Client: A tryptophan sits on a helix in my target site, with acidic residues close by. The protein is a bacterial antitoxin Xre/MbcA/ParS-like toxin-binding domain-containing protein.

Its sequence is: MPGAVADRLDSIKQHAGIRGREIAQLLDTTPQTVSRWQQGHVDPQPSKLQNLLTLEWLTDQLAEFFPPDQARLWLFAPHRLLGGDTPAARIQQGKHQDVLALIDQLRDGAFV

My starting antibody Fv is: VH: EVQLVESGAEVKKPGSSVKVSCKASGGIFSRAVISWVRQAPGQGLEWMGRIEPGDGTTRYAQKFQGRVTITADESTSTAYMELSSLRSEDTAVYYCARSISSTRPATLAYWGQGTTVTVSS VL: QSALTQPASVSGSLGQSVTISCTGTSSLIGAMNPVSWYQQHPGKAPNLMIYDSIRQPGVSNRFSGSKSGNTASLTISGLQAEDEADYYCSSSDSSGNPVFGGGTKLTVL

Computed backbone of the complex, before any changes:
């Protein structure tokens, strides 16, 4: 399955306007590891693969509301409903549910 | 919030056609992916097809190819499903559903209330 | 005859835990193909509950999804009367079309 992981990484980069470095930060890994995944040299460990798919799921939904540059800003900006944390920090902590709740509020017409 | 409201129940004779509407509110309709799913009494869920309203792209399940036509009207934010040559086996509840995102067309996050279509002679 | 196989029925007593299985091919349930779970009460539309292991907003943490090999599992802990419903697993085929399991009727005793 070389390329399937790379396709998912490309989707995340395009939808959230982020690079391999930010993906590494969000998935608690190194930029070198993300580069190896991108090139098909190594497959992600099962737990990292699950986090990658979760991140793709979030960024797919976020792209419905923001172009890439704005999606990036949204991910890395402090948010009042997160007690001043960023959505990116919550993703790093494995608290993806908090970010999904914010996206659900975007669907209700609330804006950040 | 995203909401899907379907047209009312229909009673049809064999050989006729039915056209069910699905009015969407919330979200951006031109970016939506709208599927139609039916459920016969006591049976499971059966995907019939979908439309991407922004460019009119459709895809149909093989079972319904040739009998189903799915359309959308962006000016009214409404999708339609027409099923022709009705038979008693087509008696079912017909749901419209919107995918969570355009890149995940198979994940159906928002559902209409369902339209009961009864086909009897 | 669905490509995703679920038991026809499952039962459990109030307060217990139950698990509903969903088995398919590696192309339908493999590590790269997330599985969704829908809950359907009688007379109501299906409701998306879980995408792979991620609960949708408003879904109780008593519901959890997991996957091992070619089997996805929905686990419901602390069973309550309102959990009595039909449950469907679903995944995407190679064309992006949804494939539904046959459904599982959960009875709460």
């Amino acid at each position: 399955m070389p390329g399937a992981v790379a396709d998912r990484l490309d989707s995340i980069k395009q939808h959230a306007g982020i690079r391999g470095r930010e993906i590494a930060q969000l998935l608690d890994t190194t930029p070198q590891t993300v580069s190896r995944w991108q090139q098909g040299h190594v497959d992600p460990q099962p737990s990292k693969l699950q986090n990658l798919l979760t991140l793709e799921w979030l960024t797919d939904q976020l792209a419905e509301f923001f172009p890439p540059d704005q999606a990036r800003l949204w991910l890395f900006a402090p948010h009042r409903l997160l007690g001043g944390d960023t959505p990116a920090a919550r993703i790093q902590q494995g608290k993806h549910q908090d970010v999904l709740a914010l996206i659900d509020q975007l669907r209700d017409g609330a804006f950040v | 919030e995203v909401q899907l409201v379907e047209s009312g129940a229909e009673v049809k004779k064999p050989g006729s056609s039915v056209k069910v509407s699905c009015k969407a509110s919330g979200g951006i309709f031109s970016r939506a992916v709208i599927s139609w799913v039916r459920q016969a009494p006591g049976q499971g869920l059966e995907w019939m097809g979908r439309i991407e309203p922004g460019d009119g792209t459709t895809r149909y399940a093989q079972k319904f190819q040739g009998r189903v036509t799915i359309t959308a009207d962006e000016s009214t934010s409404t999708a339609y499903m027409e099923l022709s040559s009705l038979r008693s086996e087509d008696t079912a509840v017909y749901y419209c559903a919107r995918s969570i995102s355009s890149t995940r067309p198979a994940t159906l996050a928002y559902w209409g209330q369902g339209t009961t279509v009864t086909v009897s002679s | 005859q669905s490509a995703l196989t679920q038991p026809a029925s499952v039962s459990g007593s109030l307060g217990q835990s139950v698990t509903i299985s969903c088995t398919g091919t590696s192309s339908l349930i493999g590590a790269m193909n997330p599985v969704s779970w829908y809950q359907q009460h009688p007379g109501k539309a299906p409701n998306l509950m879980i995408y792979d292991s991620i609960r949708q907003p408003g879904v109780s943490n008593r519901f959890s999804g997991s996957k091992s090999g070619n089997t996805a599992s929905l686990t419901i802990s602390g069973l309550q009367a309102e959990d009595e419903a039909d449950y469907y697993c679903s995944s995407s085929d190679s064309s992006g079309n949804p494939v539904f399991g046959g459904g599982t009727k959960l009875t709460v005793l």

How do they meet?

Consultant: Every structure and effect here is a model's prediction, plausible but unconfirmed by measurement. Numbering is sequential along each chain; antibody residues carry VH or VL, and unprefixed residues are the target's. Your tryptophan, W57, lies against CDR-H3, CDR-L2 and the VL framework, while E56, D60 and E64 form salt bridges with CDR-H3.

Client: What does VL M32→Y do in CDR-L1?

Consultant: It is predicted to be harmless, with no gain, so methionine stays. Tyrosine keeps the backbone hydrogen bond to R8 and rests against V5 and L49, giving up packing with A4 and R8 at no apparent cost.

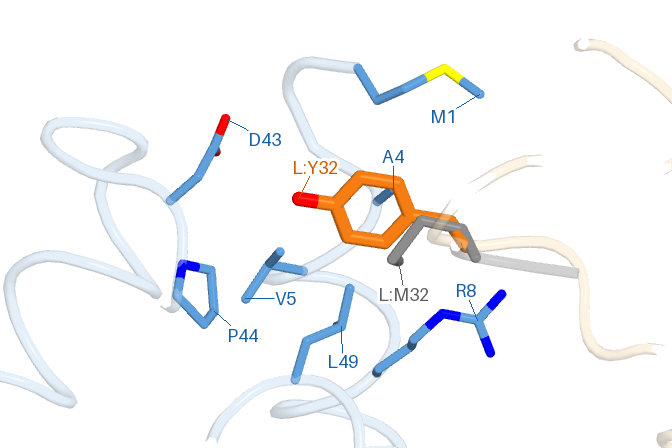
VL M32→Y near A4, V5, R8 and L49, with the old side chain gray, the new one orange and target residues blue. Dashes in these pictures mark polar contacts in a single prediction; some don't hold up in repeat predictions, and the text doesn't count them.

Client: And VH R104→K, in CDR-H3?

Consultant: Predicted binding is stronger, and this design becomes the parent sequence. Lysine preserves the salt bridges to E56 and D60 and the contact with W57. Arginine also presses against E56 and approaches the positively charged R8. Lysine's compact charged tip may suit this mixed patch better.

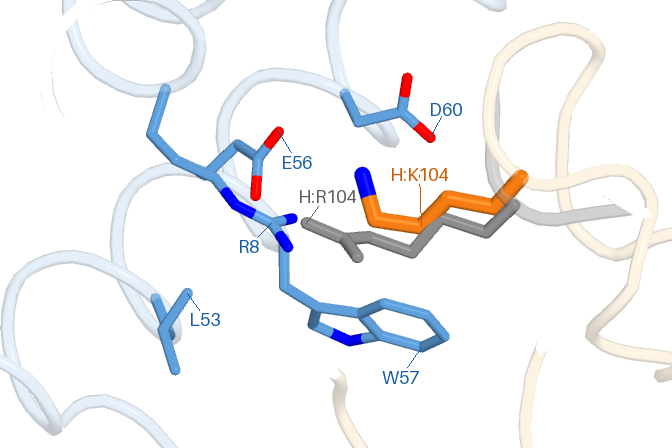
VH R104→K beside R8, E56, W57 and D60.

Client: What about VH K104→V together with VL M32→V?

Consultant: The pair comes out far behind in the prediction and is dropped. No reliable bound arrangement emerges, so the new contacts are unknown. Valine cannot replace lysine's salt bridges and has less reach than methionine, but neither mutation can be blamed separately.

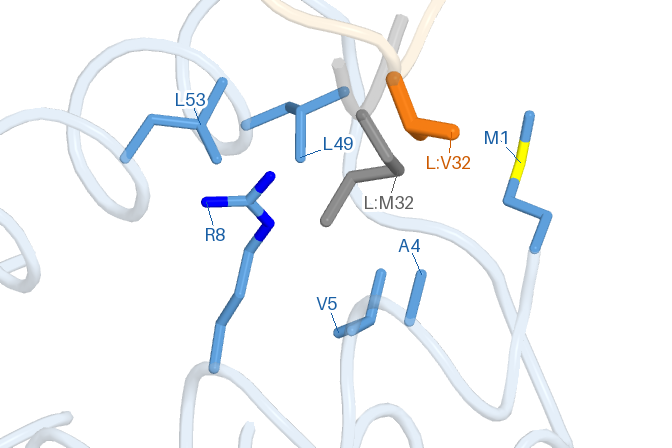
VL M32→V with A4, V5, R8 and L49.

Client: How does VH G26→F fare in CDR-H1?

Consultant: Predicted affinity is about the same, so glycine remains. Phenylalanine reaches R107 from a position that had no consistent contact, and VL P57 picks up L100. Extra contact does not automatically improve a design.

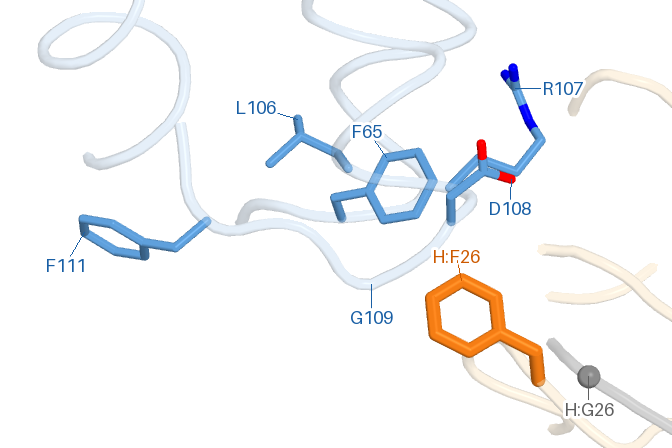
VH G26→F near F65, R107 and D108.

Client: Does VL R55→K matter, in CDR-L2?

Consultant: It comes out level in the prediction and is not kept. Arginine only grazes Q97 and L100 in the parent sequence, whereas lysine has a backbone hydrogen bond to Q97. Such a bond need not depend on the side chain, which may explain the tolerance.

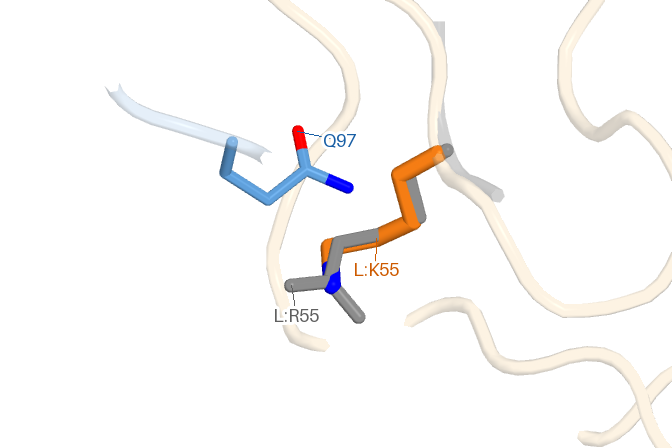
VL R55→K beside Q97.

Client: What happens with VH G27→S?

Consultant: Predicted binding is essentially unchanged, and the parent sequence stands. This CDR-H1 glycine has no lasting contact with the target, and serine merely brushes E64.

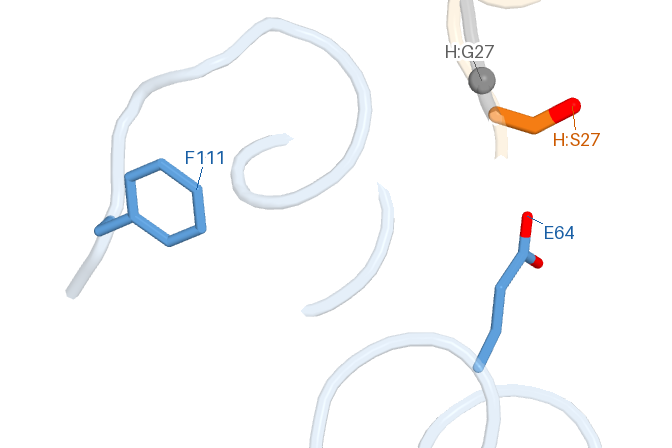
VH G27→S near E64 and F111.

Client: And the framework mutation VL Y51→W?

Consultant: It is predicted to be neutral and is left out. The larger ring still meets W57 and adds L53. Elsewhere VL P57 gains L100, but VL I54 loses W57, so the changes may cancel.

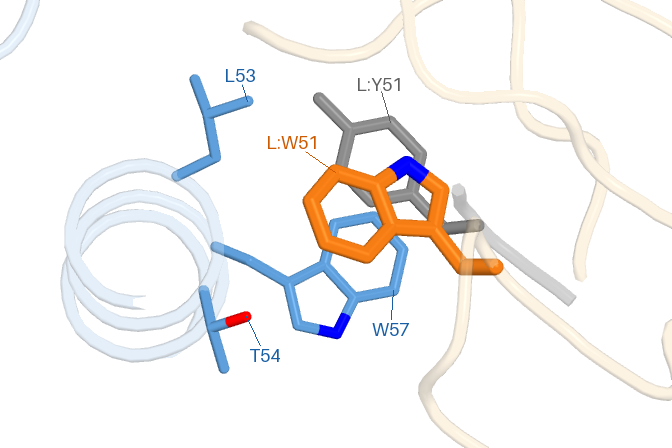
VL Y51→W with L53, T54 and W57.

Client: What about VL Y51→T?

Consultant: Predicted affinity is far higher, making this the new parent sequence. Threonine touches W57 as tyrosine does, and the gains appear on the other chain. VH E1 makes a backbone hydrogen bond to D108, VH V2 settles against R107, and the backbones of VH G27 and R107 hydrogen-bond. A smaller side chain beside W57 may let the whole Fv sit more favorably than either aromatic ring allows.

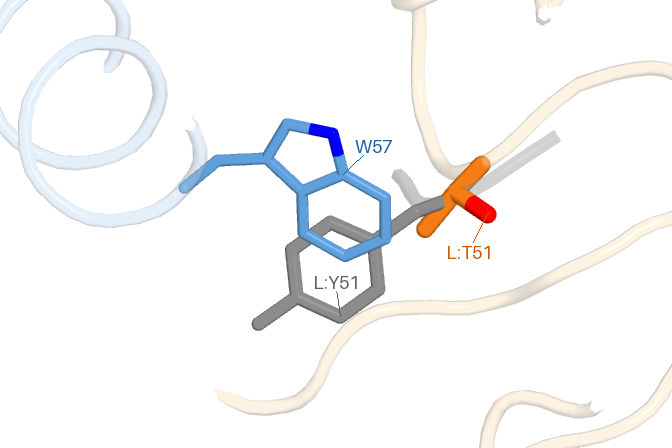
VL Y51→T beside W57.

Client: In that background, what does the reversal VH K104→R do?

Consultant: Predicted binding is weaker, so lysine stays. Both residues now pair with E56 and D60, touch W57 and lie near R8. The contacts therefore don't explain the difference, though the preference for lysine holds in both backgrounds.

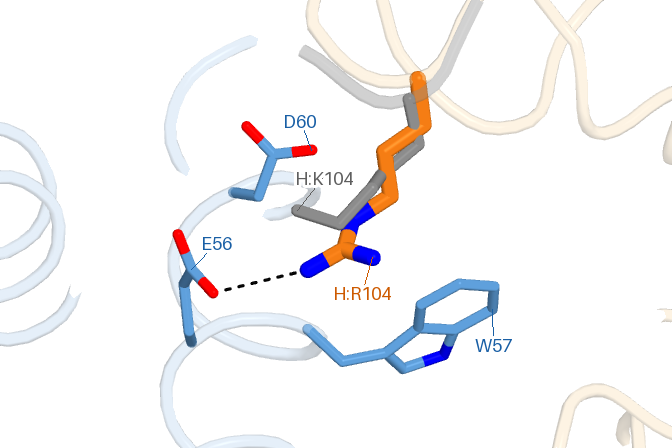
VH K104→R with E56, W57 and D60.

Client: How about VH S101→Y in CDR-H3 with VL Q56→G in CDR-L2?

Consultant: Together they are predicted to be very harmful, and neither is kept. In the parent sequence, the serine nestles against D60 and the glutamine skims W57 and Q97. The mutant cannot be placed on the target with confidence. Tyrosine might crowd the helix, or glycine might loosen its loop, but their effects cannot be separated.

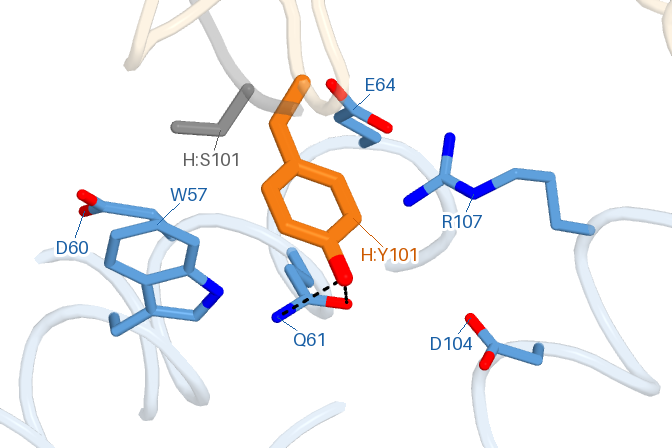
VH S101→Y near W57, D60, Q61 and E64.

Client: And VH S101→R alone?

Consultant: It comes out far behind in the prediction, so serine stays. Locally arginine looks attractive, with a salt bridge to D60, a hydrogen bond to that residue's backbone, and packing that extends to Q61 and E64. However, VH V2 and VH G27 lose their contacts with R107, and VH I28 loses its backbone hydrogen bond to E64. Making room for a long side chain may shift the VH domain.

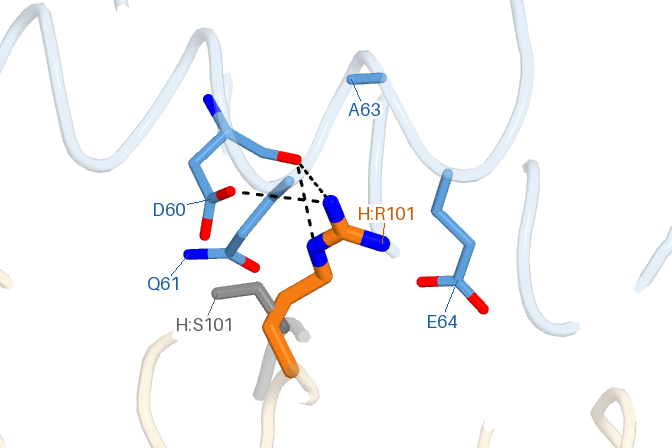
VH S101→R beside D60, Q61, A63 and E64.

Client: What do VH R31→K in CDR-H1 and VH Y110→W in CDR-H3 do together?

Consultant: They are predicted to be helpful, and both enter the parent sequence. Lysine still lies against E64 and bonds to its backbone, but lacks arginine's bond to the A63 backbone. Tryptophan stays against R107 without tyrosine's hydrogen bond, and VH I100 loses its backbone bond to R107. These losses don't explain a gain. A broader ring may suit the flat charged group of R107, but neither mutation is tested alone.

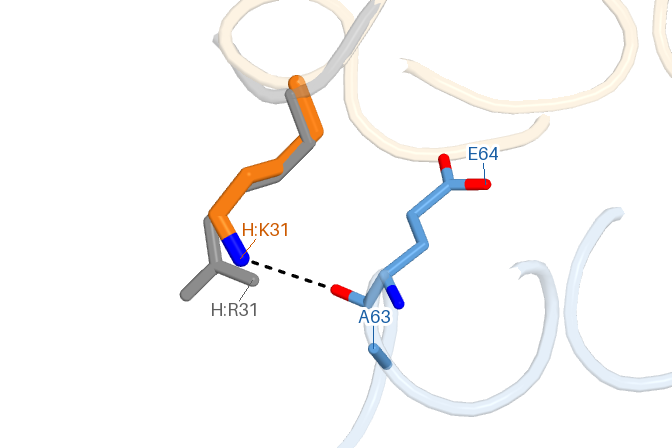
VH R31→K next to A63 and E64.

Client: How does VL M32→Y behave in this parent sequence?

Consultant: Predicted affinity again hardly moves, and methionine is retained. Tyrosine covers A4, V5, R8, L49 and L53 and keeps the backbone bond to R8, losing only M1. This largely nonpolar patch seems to accept either large side chain.

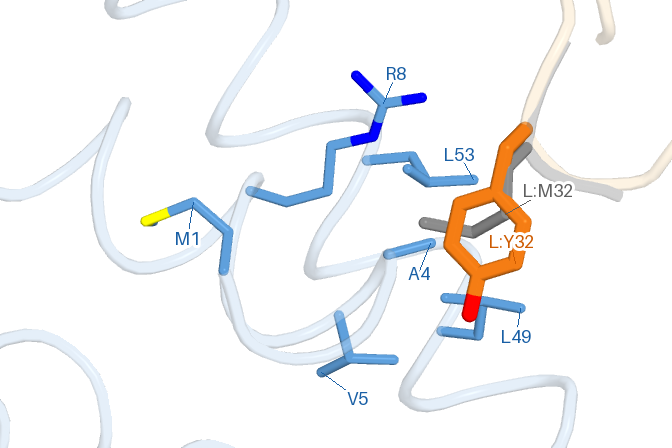
VL M32→Y among M1, A4, V5, R8, L49 and L53.

Client: What about VH I100→D, in CDR-H3?

Consultant: Predicted binding is much weaker, and the design is set aside. Isoleucine spans W57 and Q61, while aspartate touches and hydrogen-bonds to W57 but loses Q61. VH S101 also leaves D60, VL S53 loses its hydrogen bond to Q50, and VH R98 ends up near the like-charged R107. A negative charge is probably costly in a packed spot beside an acidic helix.

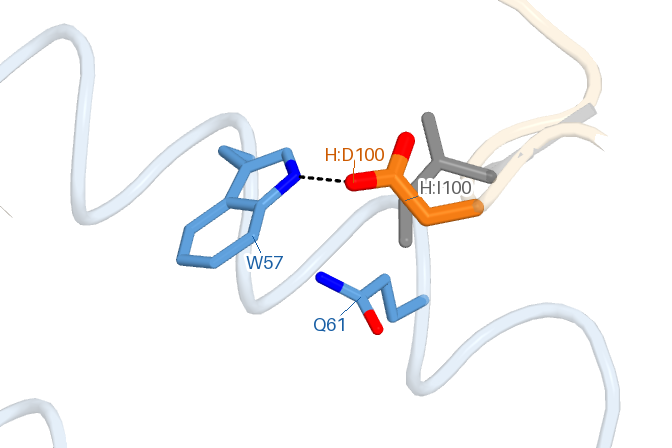
VH I100→D beside W57 and Q61.

Client: And VH I100→T?

Consultant: Predicted affinity is lower, so isoleucine stays. Threonine keeps W57 but loses Q61, and VL M32 loses M1. Since an uncharged replacement also falls short, though less severely, isoleucine's nonpolar bulk probably matters in itself.

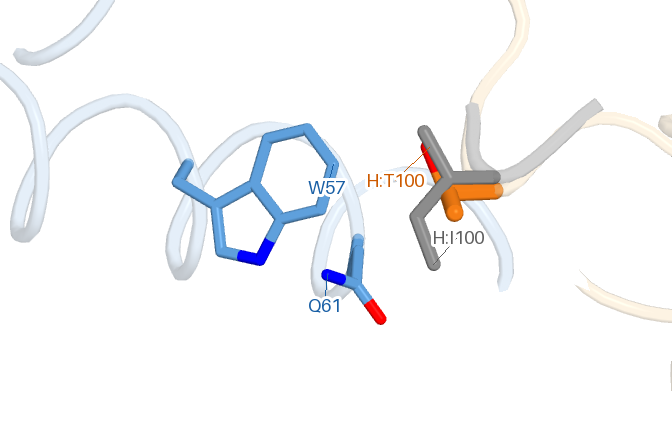
VH I100→T beside W57 and Q61.

Client: Which design is best overall?

Consultant: The one combining VH R31→K, VH R104→K, VH Y110→W and VL Y51→T. It comes out far ahead of the start in the prediction, with a confidently modelled interface.

Its sequence is: VH: EVQLVESGAEVKKPGSSVKVSCKASGGIFSKAVISWVRQAPGQGLEWMGRIEPGDGTTRYAQKFQGRVTITADESTSTAYMELSSLRSEDTAVYYCARSISSTKPATLAWWGQGTTVTVSS VL: QSALTQPASVSGSLGQSVTISCTGTSSLIGAMNPVSWYQQHPGKAPNLMITDSIRQPGVSNRFSGSKSGNTASLTISGLQAEDEADYYCSSSDSSGNPVFGGGTKLTVL

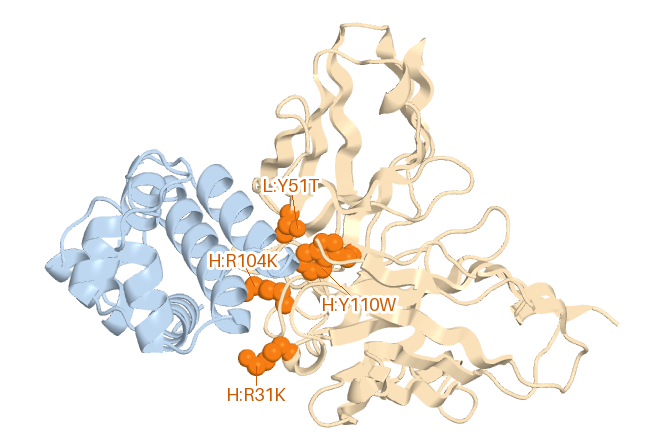
The whole final complex, with the target pale blue, the binder pale orange and side chains that differ from the start as orange spheres.

Client: So what does this target want from a binder?

Consultant: Around W57, the predictions favor nonpolar isoleucine at VH 100 and small threonine, rather than an aromatic ring, at VL 51. Along the acidic helix, they favor lysine over arginine at VH 104, facing E56 and D60, and a small serine at VH 101. VH K31 at E64 and VH W110 at R107 are favored as a pair.

The best model also retains the VH R98 salt bridge to E64 and the backbone bonds to R107 and D108. At VL 32, methionine and tyrosine serve about equally against the patch around V5 and L49.

The predictions argue against polar or acidic replacements at VH 100 and against arginine at VH 101. Tyrosine at VH 101 and valine at VH 104 are suspect too, though each appears only in a double mutant. Judge each mutation across the whole interface, because new local contacts can come at the expense of distant ones.